# Swapping side chains on a minibinder for a DUF433 protein

The target was a DUF433 domain-containing protein from Planctomycetota.

Target sequence: MTERITSDPQVCGGEPCIKGTRIPIRIILSHIAAGKDCATIVKQLPRIQKKDIIACLEYAAYLATEKSVL

Starting binder: MSKKEKKEKRLEELEKALAVAEEARKNYPSDKEFLENLDDNSPAWKALAIYIRAAEEMAEEGFISEAEKRALIRAVIKGDGEEVLEKLRKKLA

Predicted complex (target, then binder):
């Protein structure tokens, strides 16, 4: 659900971020890429919840296609 | 290793990771069901994580943009990963 993700030019330069934080979805994806499970990610980023991690993946699936996309 | 060789190595790694992620994805009839059943202890989560790492490494090396990285991730979730990866390979060739 994208309600947990925001894209405000005044926050993270318009990069999609977890709402109520300054943490871009890019950072969450980096932690997933490092092999971390949700519990580990939440420990290292205590301002977020598991729901926010799943929302990052849902954001990619449900939002309109970006202009310079493949 | 040359820049050209590094790009090809990263692309090969991405292609191998895609094959695993697509295998996990096709066990579900839709992106909605795939995401609803995505559990961080599951083979599907692990396959997706490896694929995201491969895409991230390409972005870190400057071979793709962040928007292209997100498009690759979206494609796997949507079940279109092979088509989108083919487009990327042509672009980088």
């Amino acid at each position: 659900m994208t309600e947990r993700i925001t894209s405000d030019p005044q926050v993270c330069g318009g990069e999609p971020c977890i709402k109520g934080t300054r943490i871009p979805i890019r950072i969450i994806l980096s932690h997933i890429a490092a092999g971390k499970d949700c519990a580990t990610i939440v420990k290292q980023l205590p301002r977020i919840q598991k729901k926010d991690i799943i929302a990052c993946l849902e954001y990619a699936a449900y939002l309109a296609t970006e202009k310079s996309v493949l | 290793m040359s820049k050209k060789e590094k790009k090809e190595k990263r692309l090969e790694e991405l292609e191998k990771a895609l094959a695993v992620a697509e295998e996990a994805r096709k066990n579900y009839p839709s992106d909605k069901e795939f995401l609803e059943n995505l559990d961080d202890n599951s083979p599907a989560w692990k396959a997706l994580a490896i694929y995201i790492r491969a895409a991230e490494e390409m972005a870190e090396e400057g071979f793709i943009s962040e928007a292209e990285k997100r498009a690759l991730i979206r494609a796997v979730i949507k079940g279109d990963g092979e088509e989108v990866l083919e487009k990327l390979r042509k672009k980088l060739a």

All structures and outcomes here came from prediction, and none from experiment.

## 1. W45→F

W45, in the binder's third helix, lay against target I32 and C38. Under this swap, predicted binding was worse than for the starting design, which remained the reference. The mutant could not be placed reliably, perhaps because phenylalanine filled less of that site than the indole had.

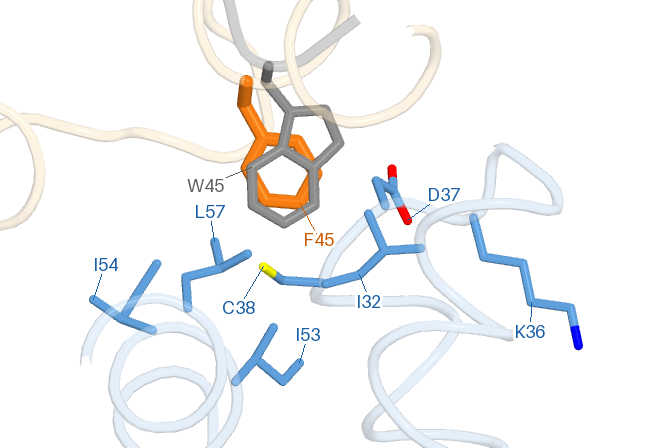
Binder swap W45→F near target I32, C38 and L57, with the old side chain gray, the new one orange and target residues blue. Here and below, any dashes link polar atoms that lie close in one sampled model; the text goes by what most predictions agree on, which may be fewer bonds.

## 2. L35→E/E56→R

Binder L35, in helix 2, rested on target L57, E58 and Y62, while binder E56 hydrogen-bonded to target S30. Predicted binding after these swaps was much weaker. No dependable complex emerged. A carboxylate beside the target's L57 and E58 was a plausible culprit, though the arginine may have contributed.

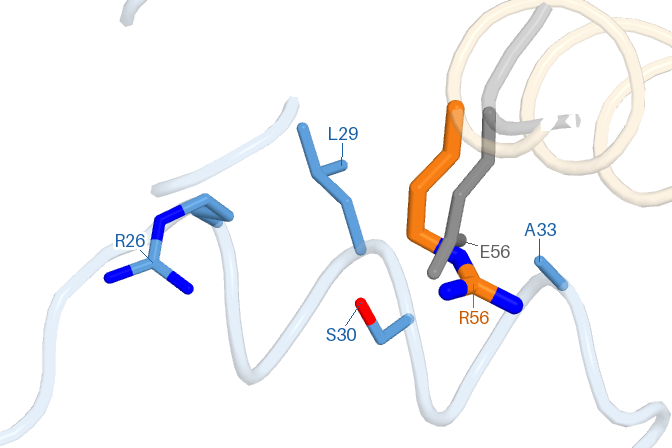
E56→R near target R26, L29 and S30, with the mutant overlaid on the reference pose.

## 3. R53→K/K78→Q

Binder R53 touched target A33, and K78, in helix 4, lay against target A61 and hydrogen-bonded to its backbone. This mutant was predicted to bind more tightly and became the reference. K53 still met A33, Q78 kept the hydrogen bond, and binder W45 gained one to the target's K36 backbone. With other small contacts both gained and lost, the cause was unclear.

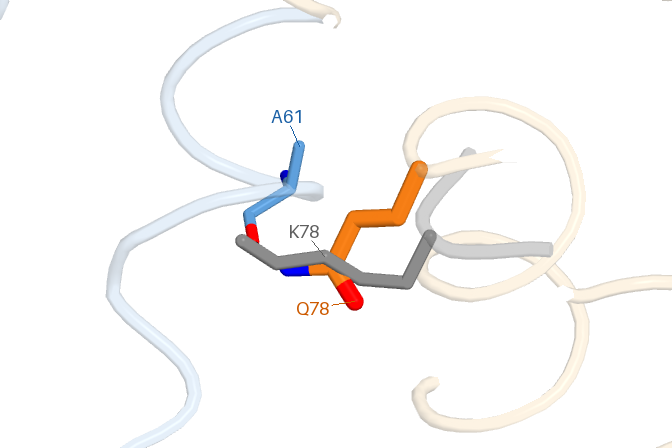
K78→Q beside target A61.

## 4. L35→R/A71→E

Binder L35 covered target L57 and E58, and binder A71 grazed target V69 and L70. With these swaps, modelled binding was far worse. The binder found no convincing position. Both swaps brought charge up to hydrophobic side chains, where shedding water would probably be costly.

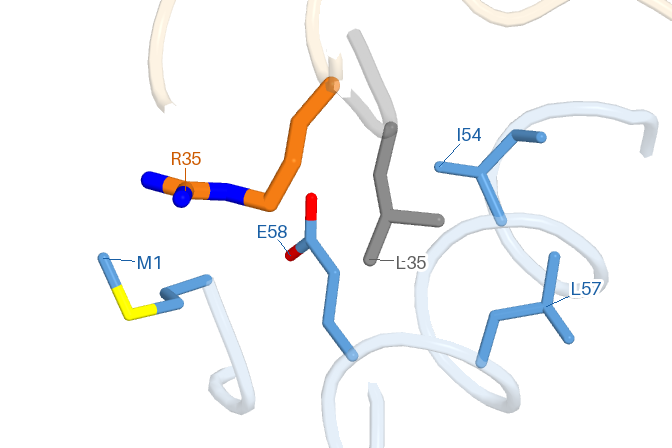
L35→R near target I54, L57 and E58.

## 5. R74→K/V84→A

Binder R74 lay across target A61 and A64, and V84, in helix 5, met target L70. Computed binding afterwards was much weaker. K74 sat against the target's A60 and A61, A84 hardly reached L70, and binder W45 lost its hydrogen bond. Both side chains had shrunk, and poorer packing at either could have been responsible.

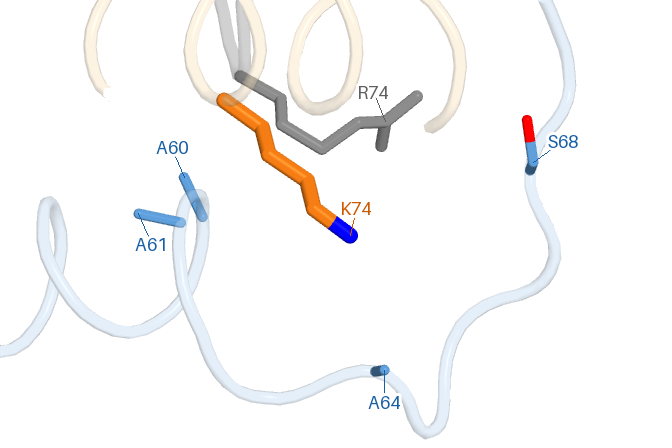
R74→K near target A60, A61 and A64.

## 6. D31→E/E68→V/R70→K/L72→F

Binder D31 hydrogen-bonded to target Y62. In helix 4, E68 touched target V69 and L70, R70 formed a salt bridge with target E66, and L72 met target L70. The mutant was predicted to bind far less tightly than the reference. Without a trustworthy structure, no single swap could be blamed.

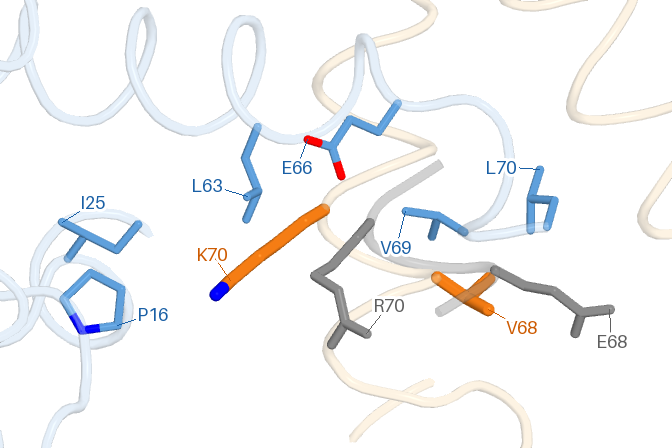
E68→V/R70→K near target E66, V69 and L70.

## 7. D40→V/E56→M

D40, in a binder loop, sat close to the like-charged target D37, hydrogen-bonded to the target's C38 backbone and paired with its K50. Binder E56 only brushed target L29, S30 and A33. Under these swaps, predicted binding was far worse. The binding mode became uncertain, possibly because valine could not accept the hydrogen bond that had secured the loop.

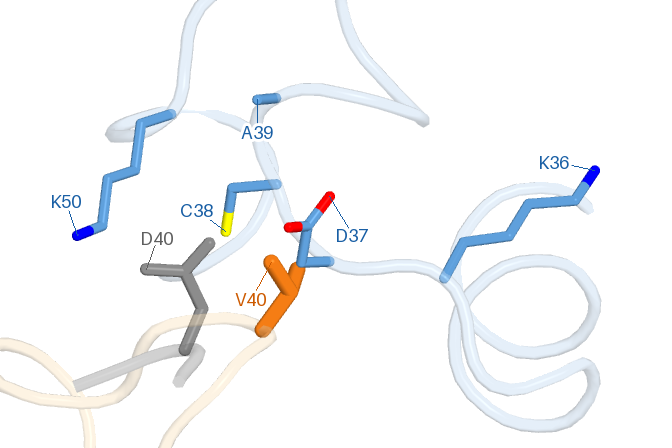
D40→V near target D37, C38 and K50, with the mutant overlaid on the reference pose.

## 8. I52→F/E56→Y

Binder I52 touched target A33, and binder E56 skimmed the same target helix. Binding after these swaps was expected to be weaker. F52 reached target I32, A33 and L57, and Y56 lay on S30 and A33. However, binder W45 lost its hydrogen bond and binder E36 came close to target E58, suggesting that the rings fitted at the expense of other interactions.

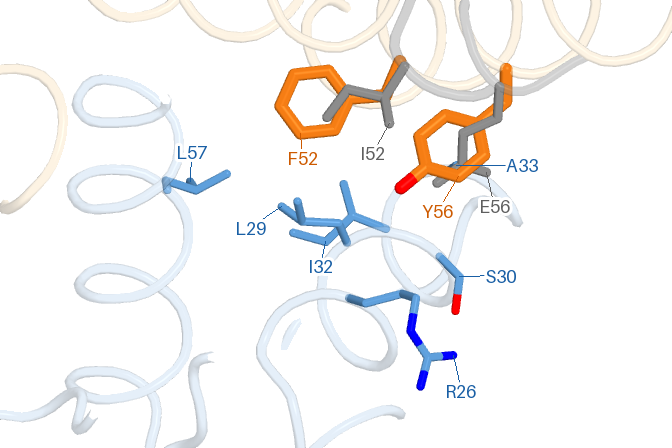
I52→F/E56→Y near target S30, I32, A33 and L57.

## 9. K53→R/L72→P/K87→E/L88→E

Binder K53 met target A33. The other residues gathered around target L70, with L72 against it, K87 hydrogen-bonded to its backbone and L88 in light contact. This mutant bound far less tightly in the prediction. R53 still touched A33, but P72, E87 and E88 all disengaged and the binder shifted. The proline may have distorted helix 4, and glutamates were unlikely partners for a leucine.

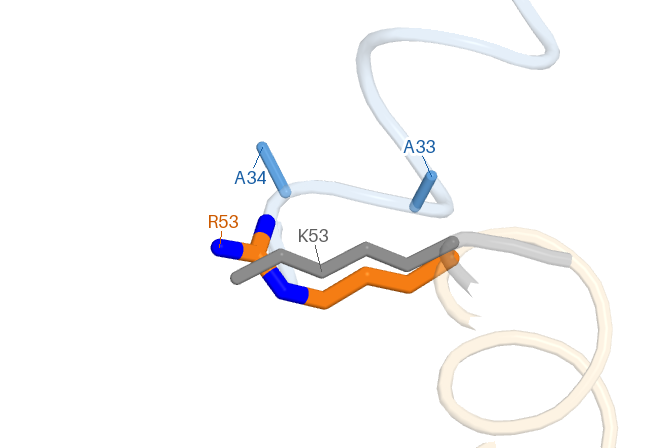
K53→R beside target A33 and A34.

## 10. W45→F/R74→F

Binder W45 touched target I32 and C38 and hydrogen-bonded to the K36 backbone, while binder R74 rested on target A61 and A64. With phenylalanine at both sites, modelled binding was far worse. No reliable arrangement was found. W45→F had already hurt on its own, and phenylalanine lacked the indole NH for that hydrogen bond, but the share due to F74 was unknown.

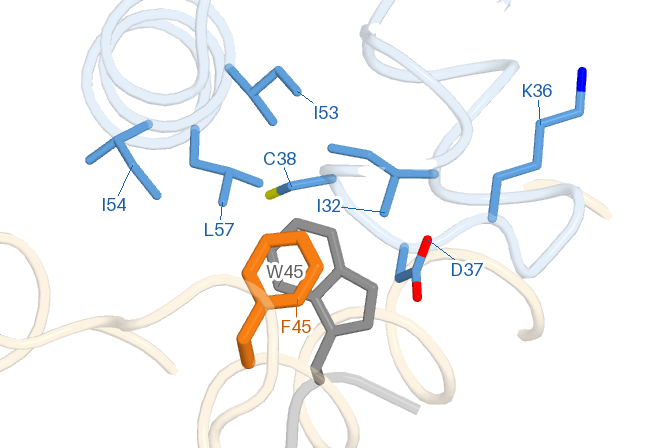
W45→F near target I32, K36 and C38.

## 11. I52→V/A67→V

Binder I52 sat against target A33, and binder A67 against target V69. Predicted binding after the swaps was much weaker. Each valine kept the old contact, V52 adding target I32 and V67 adding target E66. Elsewhere, binder L35 left target L57, binder A49 left target I32, and W45 lost its hydrogen bond. These modest rearrangements did not readily explain so large a drop.

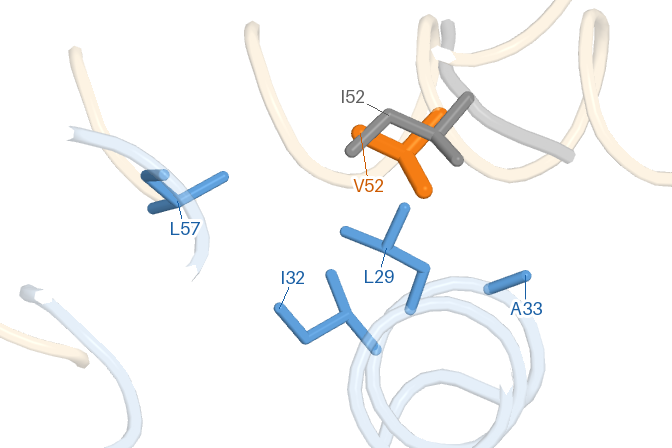
I52→V near target L29, I32 and A33.

## 12. K32→V/D40→K/W45→Q/A67→K

Binder K32 grazed target M1 and Y62, D40 and W45 gripped the target's K36–C38 loop, and A67 touched target V69. The mutant was computed to bind far less tightly than the reference. Its placement was unresolved. Removing the indole and putting a lysine near target K50 could each have loosened the hold on that loop.

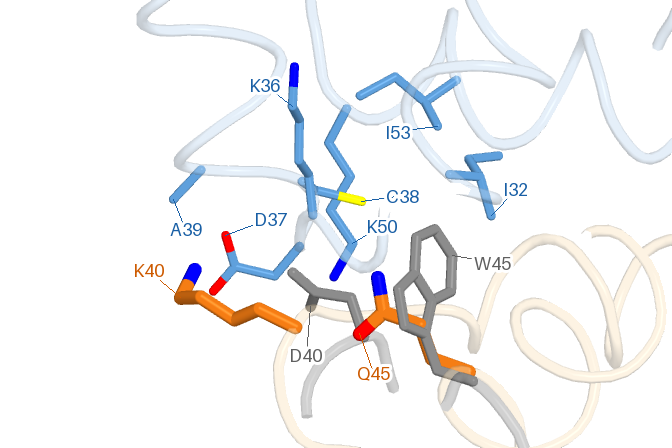
W45→Q/D40→K near target I32, C38 and K50, with the mutant overlaid on the reference pose.

## 13. N41→K/E56→M/E60→K/A67→L

Binder N41 just reached target D37, E56 brushed target L29, S30 and A33, E60 had no lasting contact, and A67 met target V69. Under these swaps, predicted binding was better, and the mutant became the reference.

K41 formed a salt bridge with D37 and M56 settled against L29 and S30, while K60 stayed free and L67 only grazed V69. Binder W45 gained target L57, although binder D40 lost its pairing with target K50. The new charge pair and nonpolar contact both plausibly helped, but neither was tested alone. Since M56 was tolerated here, D40→V looked the likelier problem in mutant 7.

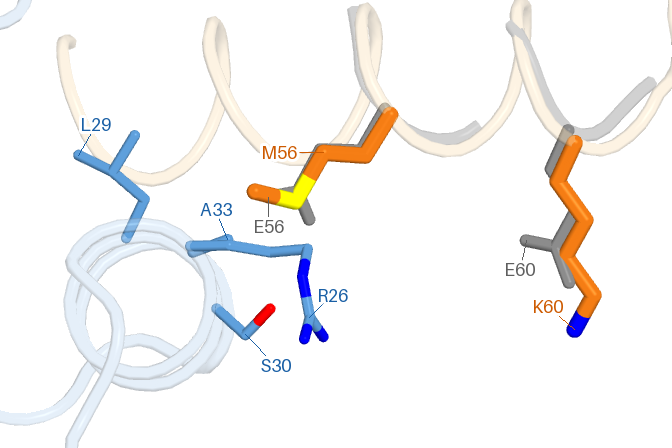
E56→M/E60→K near target R26, L29 and S30.

## 14. R74→F/V84→A

Binder R74 lay on target A61, and binder V84 on target L70. Modelled binding afterwards was much weaker. F74 moved to target A60 and E66, and A84 scarcely touched L70. The binder shifted, separating its I77 from target A61 and its L88 from L70. Mutant 5 had also carried A84, so a weakened hold on L70 could explain both results, although each had lost R74 too.

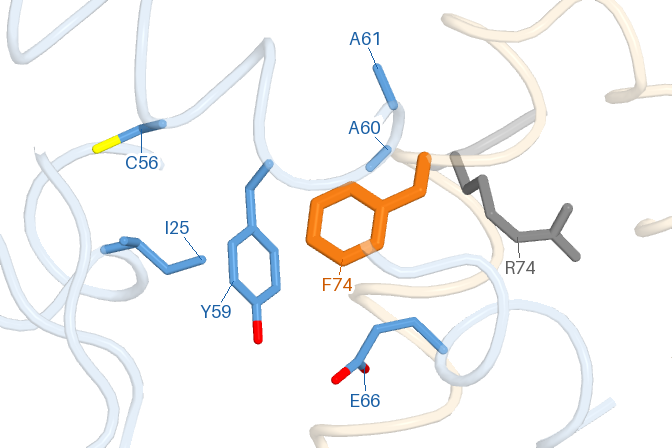
R74→F near target A60, A61 and E66.

## 15. D31→A

Binder D31 touched target A61 and Y62 and hydrogen-bonded to the tyrosine. This mutant was predicted to bind more tightly and took over as the reference. A31 stayed against Y62, and binder L67 picked up target E66. The hydrogen bond may not have repaid the cost of partly burying a carboxylate, and alanine also tends to stabilize a helix.

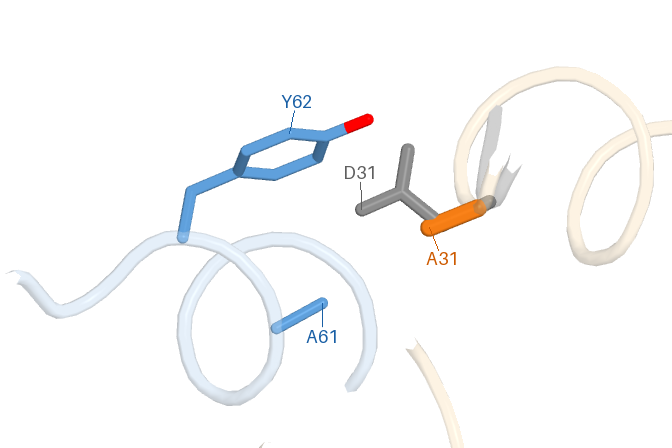
D31→A beside target A61 and Y62.

## 16. K53→R

Binder K53 rested against target A33. Under this swap, predicted binding was essentially unaffected, and the reference kept its lysine. Arginine made the same contact, presumably through its similar aliphatic stem. In hindsight, this hinted that K78→Q had mattered more in mutant 3, albeit in a different background.

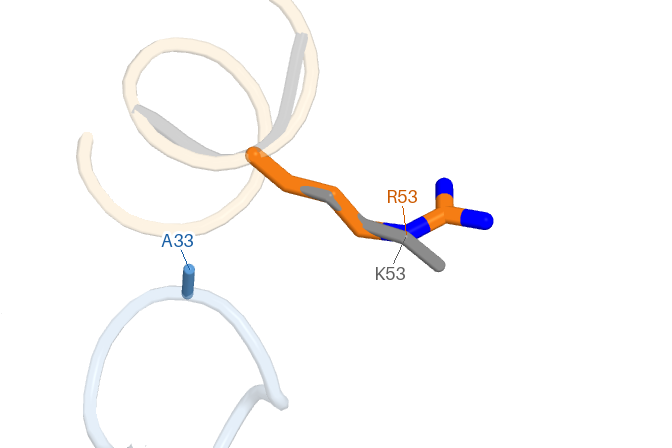
K53→R beside target A33.

## 17. K53→Y

The starting point was again binder K53 against target A33. Computed binding after this swap was much weaker. Y53 lay on target R26, L29 and S30 instead, and the binder moved, pulling its L35 off target L57 and E58. The rigid ring apparently could not be accommodated where either flexible basic side chain had fitted.

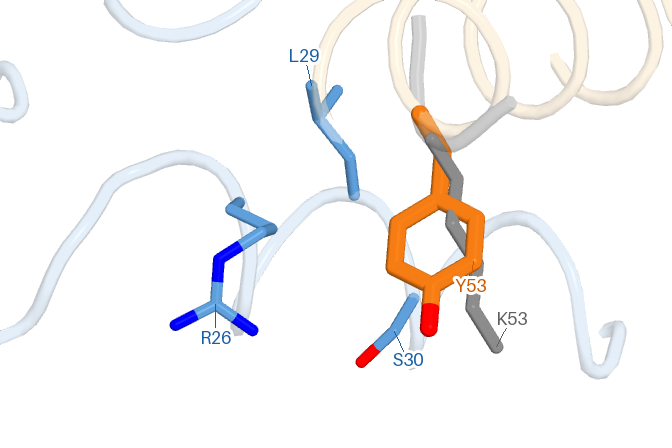
K53→Y near target R26, L29 and S30, with the old binder overlaid on the new pose.

## 18. L35→T/R70→E

Binder L35 touched target L57 and E58, and binder R70 formed a salt bridge with target E66. The mutant was predicted to bind more tightly and became the reference.

T35 preserved both contacts, and E70 lay against target L63. Binder I73 also reached L63, binder R74 hydrogen-bonded to the target's A64 backbone, and binder K32 met target E58. Closer seating of helix 4 may have outweighed the lost salt bridge, though the two swaps were never separated.

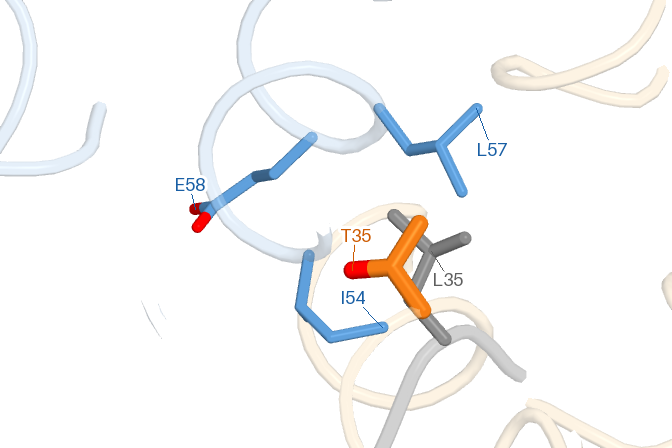
L35→T near target I54, L57 and E58.

## What the predictions favored

Mutant 18 was the best overall, with a confidently modelled interface and far stronger predicted binding than the start. It carried D31→A/L35→T/N41→K/R53→K/E56→M/E60→K/A67→L/R70→E/K78→Q.

Final binder: MSKKEKKEKRLEELEKALAVAEEARKNYPSAKEFTENLDDKSPAWKALAIYIKAAMEMAKEGFISELEKEALIRAVIQGDGEEVLEKLRKKLA

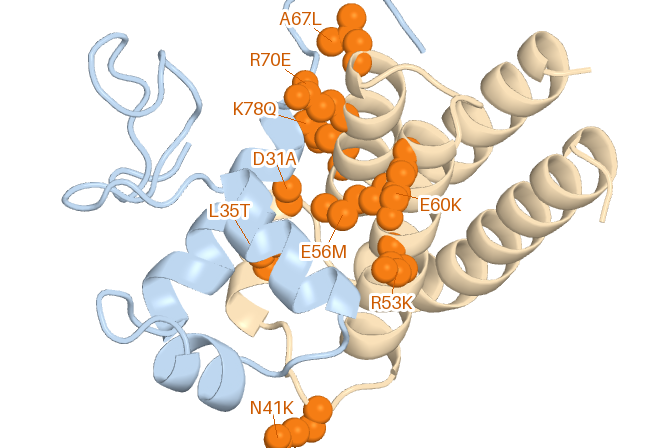
The final complex, with the target pale blue, the binder pale orange and side chains that differ from the start as orange spheres.

The predictions favored tryptophan at binder position 45, spanning target I32, C38 and L57 and hydrogen-bonding to the K36 backbone. Beside it, they favored binder D40 against the target's C38 backbone and K41 opposite its D37. Along the target's L29–A33 stretch, the best design used isoleucine at 52, lysine at 53 (arginine did about as well) and methionine at 56.

Across target L57–A64, the preferred binder residues were alanine at 31, uncharged threonine or leucine at 35, and I73, R74, I77 and Q78, with R74 and Q78 hydrogen-bonding to backbone. Target L70 was best left surrounded by binder side chains, including nonpolar V84 and L88. Salt bridges to target K50 and E66 proved dispensable in the models.

The clearest things to avoid were phenylalanine at binder position 45 and tyrosine at 53, each unfavorable alone. Evidence from combined swaps also argued against charge at 35, replacing D40, I52 or R74, proline at 72, and trimming or charging the nonpolar side chains around target L70.